Student: The target is an N-acetyltransferase from Bacteroidales.

Target sequence: MVIRRMIPADWEPMRQIYAHYIEHTTITFDVQVPDAEAYARKMQAICEEGIAWTCEDDGRVVGFCYAHRWKEKEAYAGTRETTVYVHPDEKGRGIGSRLMKQLITDAEAQGVHALIACITCPNTASEQLHEKLGFVPVSRFREVGQKFGTWLDVADYQLLLPVAAK

Starting nanobody: EVQLVESGGGTVQPGGSLRLSCEVSGTFSHIFLMGWDRQAPGKQRELVATIQGEFRKYYADSVKGRFAISRDKDKNTVYLEMNNLKPEDTAVYYCDVRFVPPGTIDQARSWGQGTQVTVSS

Tutor: Every structure and binding outcome here comes from computation, not measurement.

Student: Numbering sequentially along each chain, what happens with leucine in place of the nanobody's Ile105, in CDR3?

Tutor: Predicted affinity increases, and this candidate becomes the running best. Isoleucine rests against the target's strand residues Pro137 and Val138; leucine keeps both and also reaches Ser139. Branching farther from the backbone probably suits this surface better.

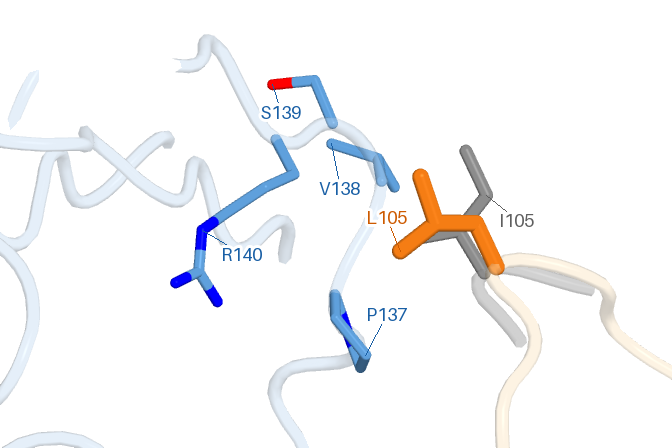
Leucine (orange) in place of Ile105 (gray), with target Pro137, Val138 and Ser139 in blue. Throughout, dashed lines are the polar contacts of just the one model drawn; some don't hold up in repeat predictions, and the text doesn't count them.

Student: What about glutamine in place of Gly53, in CDR2?

Tutor: That is a large predicted loss. Glycine only grazes the target from Glu131 to Gly134, where a helix ends. The candidate has no reliable docked structure, so I can only infer that a side chain lacks room there.

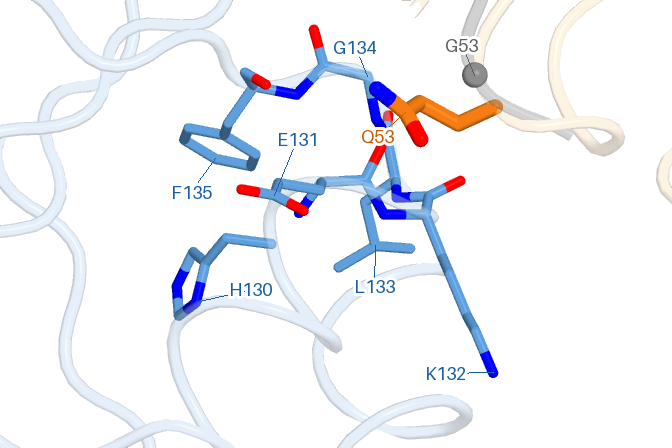
Glutamine in place of Gly53, overlaid on the earlier pose beside target His130 to Phe135.

Student: And tyrosine in place of His30, in CDR1?

Tutor: Predicted binding is essentially unchanged, so histidine stays. Both rings lie against the target's Glu131 and hydrogen-bond to its Phe135 backbone. Tyrosine also reaches target Pro137, to no evident benefit.

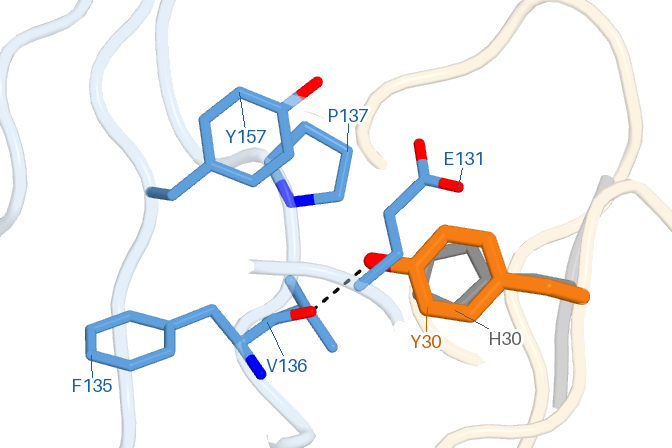
Tyrosine in place of His30, near target Glu131, Phe135 and Pro137.

Student: How about lysine in place of His30?

Tutor: Again predicted affinity holds steady, and histidine stays. Lysine forms a salt bridge with target Glu131 but gives up the backbone hydrogen bond, while contacts elsewhere with target Leu133 and Pro137 disappear. These changes may cancel out.

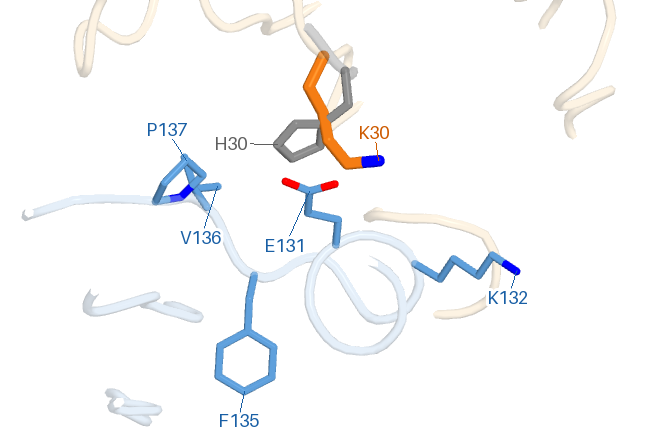
Lysine in place of His30, near target Glu131 and Phe135.

Student: What does phenylalanine in place of Tyr58, in CDR2, do?

Tutor: It makes no real predicted difference and is not kept. Either ring leans on the target's Val163, suggesting that the hydroxyl contributes little.

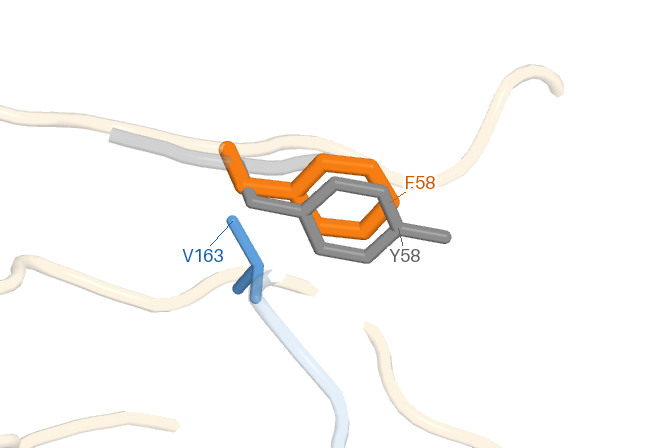
Phenylalanine in place of Tyr58, beside target Val163.

Student: And tryptophan in place of Phe32, in CDR1?

Tutor: The candidate is predicted to bind about as tightly, so phenylalanine remains. Both rings touch target Val136, but other contacts rearrange. The binder's Gln52, for instance, switches its hydrogen bond from the backbone of target Leu160 to that of Gly134. The larger ring seems to be accommodated without net benefit.

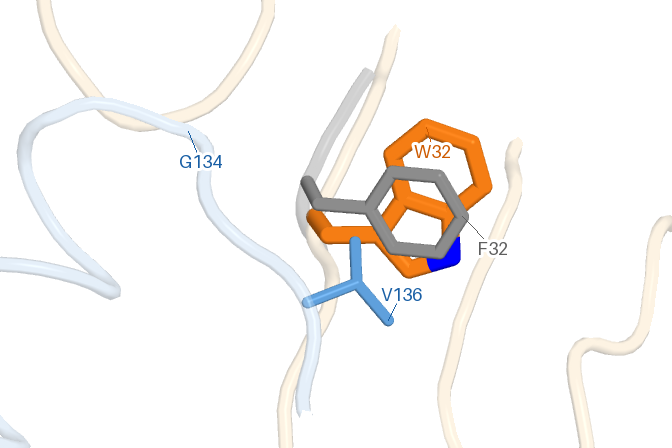
Tryptophan in place of Phe32, near target Gly134 and Val136.

Student: What follows from phenylalanine in place of Arg98, in CDR3?

Tutor: Predicted affinity decreases sharply. Arginine has no consistent contact with the target, and the candidate cannot be placed with confidence, so contacts don't explain this. Arginine might support the loop's shape.

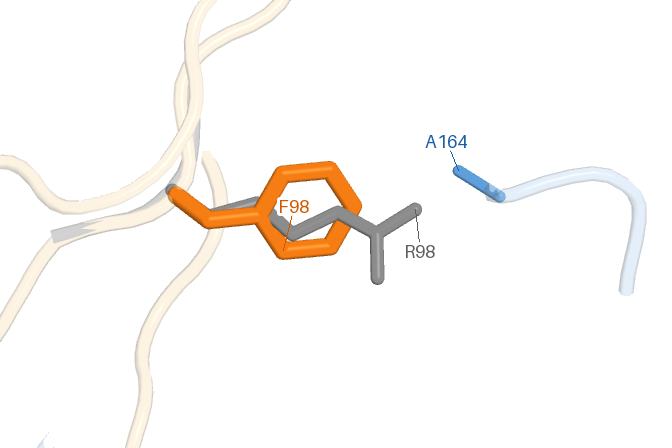
Phenylalanine in place of Arg98, overlaid on the earlier pose, with target Ala164.

Student: Suppose serine in place of Arg98 comes with isoleucine in place of Leu105?

Tutor: That candidate is predicted to bind more weakly. Serine, like arginine, makes no lasting target contact. Isoleucine keeps target Val138 but loses Pro137 and Ser139, and the binder's Phe55 leaves target Leu133. Undoing the earlier leucine mutation plausibly costs something, but serine's share is unknown.

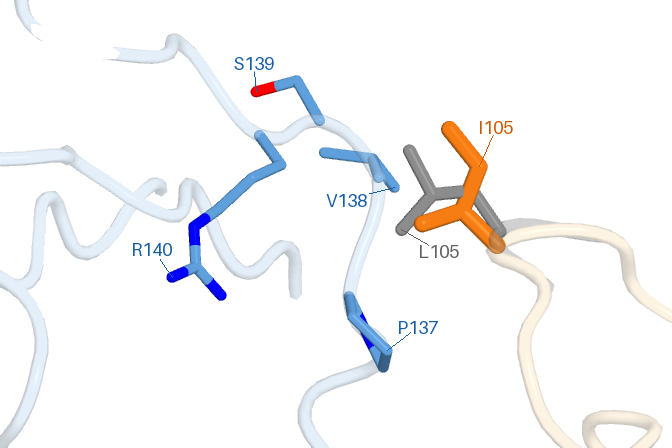
Isoleucine in place of Leu105, beside target Pro137, Val138 and Ser139.

Student: What about histidine in place of Gly53?

Tutor: The predicted loss is large. Where glycine brushes the end of the target's helix, histidine yields no dependable binding arrangement. As with glutamine, crowding is a likely cause.

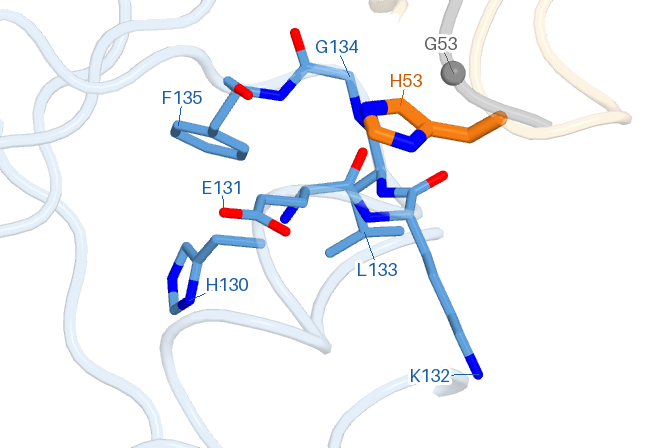
Histidine in place of Gly53, overlaid on the earlier pose beside target His130 to Phe135.

Student: And histidine in place of Phe55 together with proline in place of Arg56, both in CDR2?

Tutor: This pair is predicted to bind far more weakly. In the running best, Phe55 nestles against the target's helical Lys101, Ile104 and Leu133, while Arg56 forms a salt bridge with target Glu108 and a hydrogen bond to its Leu161 backbone. The candidate has no trustworthy pose. Histidine is more polar than phenylalanine and proline restricts the backbone, so either could be responsible.

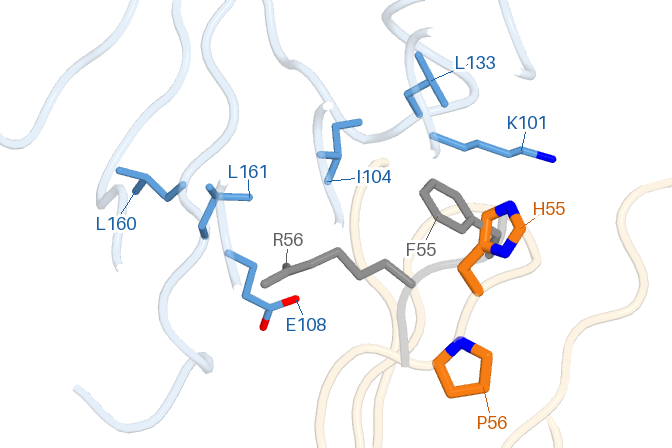
Histidine in place of Phe55 and proline in place of Arg56, overlaid on the earlier pose near target Lys101, Ile104 and Glu108.

Student: How about lysine in place of Ser29, in CDR1, with leucine in place of Arg56?

Tutor: It is a predicted gain, and both mutations enter the running best. Leucine trades arginine's salt bridge and hydrogen bond for nonpolar contact with target Ile104 and Pro162. The binder's Tyr58 also reaches Pro162, while its Val100 leaves target Pro137. Neither residue at position 29 steadily touches the target. Hydrophobic packing may explain the gain, but neither mutation appears alone, so neither can claim the credit.

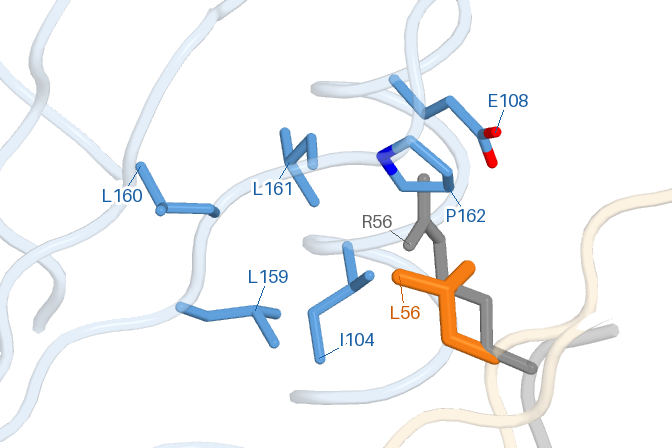
Leucine in place of Arg56, near target Ile104, Glu108 and Pro162.

Student: What about valine in place of Leu105 with proline in place of Gln107, in CDR3?

Tutor: Predicted affinity decreases steeply. Leu105 and Gln107 together cover the target's strand from Val136 to Ser139, and the candidate finds no convincing placement. Valine may be too short, proline may distort the loop, or both.

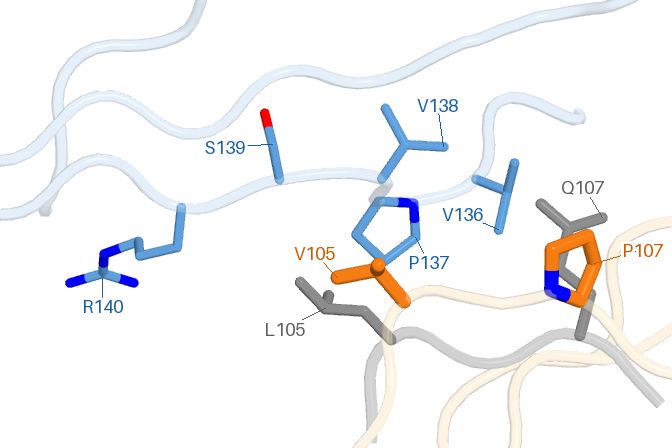
Valine in place of Leu105 and proline in place of Gln107, beside target Val136 to Arg140.

Student: And serine in place of Gly53?

Tutor: Even this small side chain brings a large predicted loss. Serine presses on target Leu133, while the binder's neighbouring Glu54 loses its packing and backbone-to-backbone hydrogen bond with target Lys132. Taken with glutamine and histidine, this suggests that glycine lets the backbones approach closely.

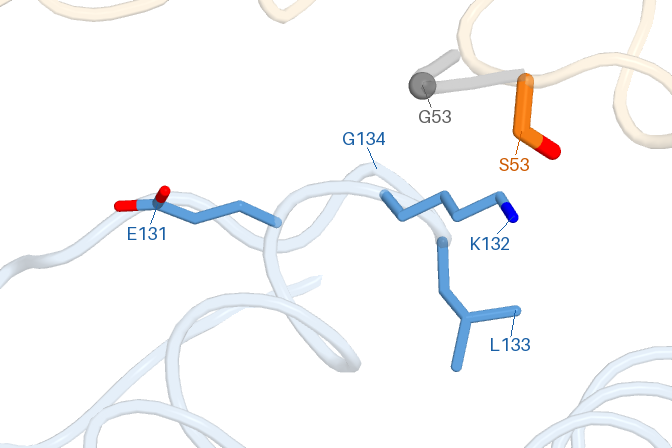
Serine in place of Gly53, beside target Glu131 to Gly134.

Student: What happens with arginine in place of Pro101, in the binder's CDR3?

Tutor: The candidate is predicted to bind more tightly and becomes the running best. Neither residue consistently touches the target. Elsewhere, the binder's Leu56 gains contact with target Leu159, and its His30 loses the hydrogen bond to target Phe135. These contacts don't clearly explain the gain; removing proline might let the loop settle differently.

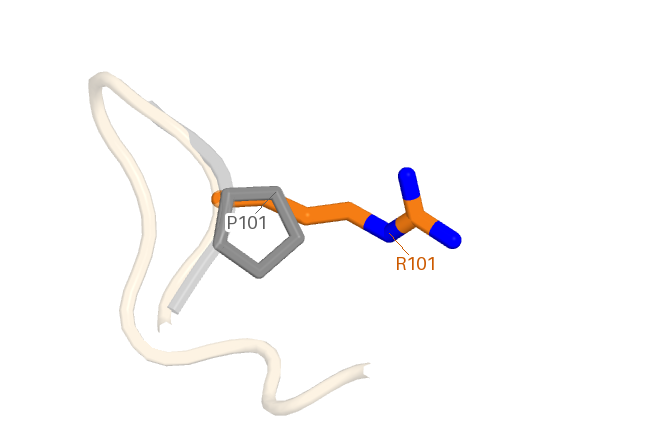
Arginine in place of Pro101, with no target residue close enough to draw.

Student: How about leucine in place of Gln52, in CDR2?

Tutor: A large predicted loss results. Leucine touches target Gly134, Leu159 and Val163, but cannot make glutamine's hydrogen bond to the target's Leu160 backbone. The binder's Phe55 and Leu56 also lose some packing, so that polar link may help position the loop.

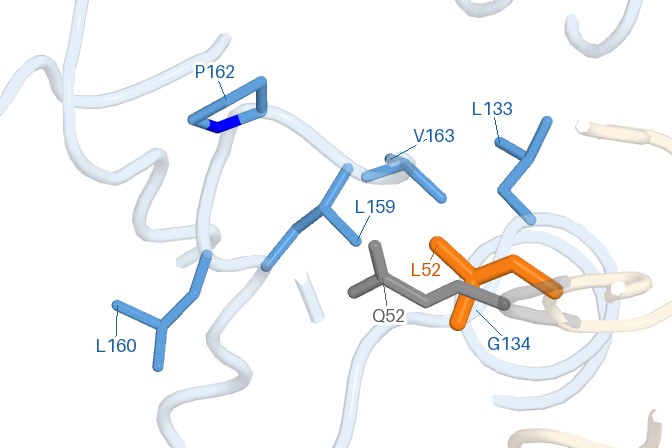
Leucine in place of Gln52, near target Gly134, Leu159, Leu160 and Val163.

Student: And alanine in place of Leu105?

Tutor: It is predicted to bind far more weakly, so leucine stays. Leucine rests on target Pro137 and Ser139, whereas alanine only skims Pro137 and Val138. A methyl group is probably too short to cover the strand.

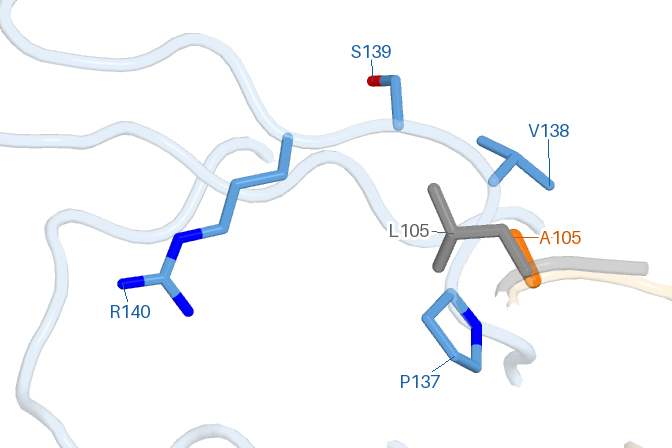
Alanine in place of Leu105, beside target Pro137, Val138 and Ser139.

Student: Which design is best overall?

Tutor: The one with lysine in place of Ser29, leucine in place of Arg56, arginine in place of Pro101 and leucine in place of Ile105. It is predicted to bind far more tightly than the start, with moderate confidence in the modelled interface.

Its sequence: EVQLVESGGGTVQPGGSLRLSCEVSGTFKHIFLMGWDRQAPGKQRELVATIQGEFLKYYADSVKGRFAISRDKDKNTVYLEMNNLKPEDTAVYYCDVRFVRPGTLDQARSWGQGTQVTVSS

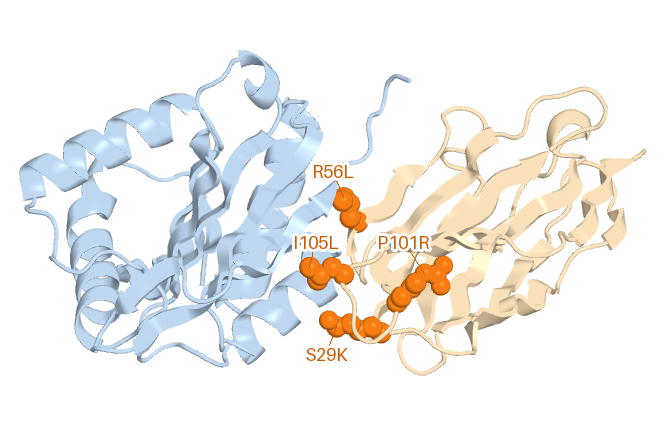
The final complex, with the target pale blue, the binder pale orange and the mutated side chains as orange spheres.

Student: So what does this target want from a binder?

Tutor: The predictions favor a closely fitting CDR2: glycine at 53, flanked by Gln52 and Glu54 hydrogen-bonding to the target's backbone. Beside them, they favor hydrophobic side chains, with Phe55 against target Lys101 and Ile104, and Leu56 against target Ile104, Leu159 and Pro162, though Leu56's benefit is not separated from Lys29's.

Along the target's Val136 to Ser139 strand, they favor leucine at binder position 105 over isoleucine or alanine, with Phe32 and Gln107 alongside. Arginine beats proline at 101, apparently indirectly. Positions 32 and 58 tolerate the other aromatic rings tried, and 30 accepts tyrosine or lysine.

They argue against adding a side chain at 53, losing the hydrogen bond at 52, shortening 105 or putting phenylalanine at 98. Proline at 56 or 107 is also suspect, though each appears only alongside another mutation.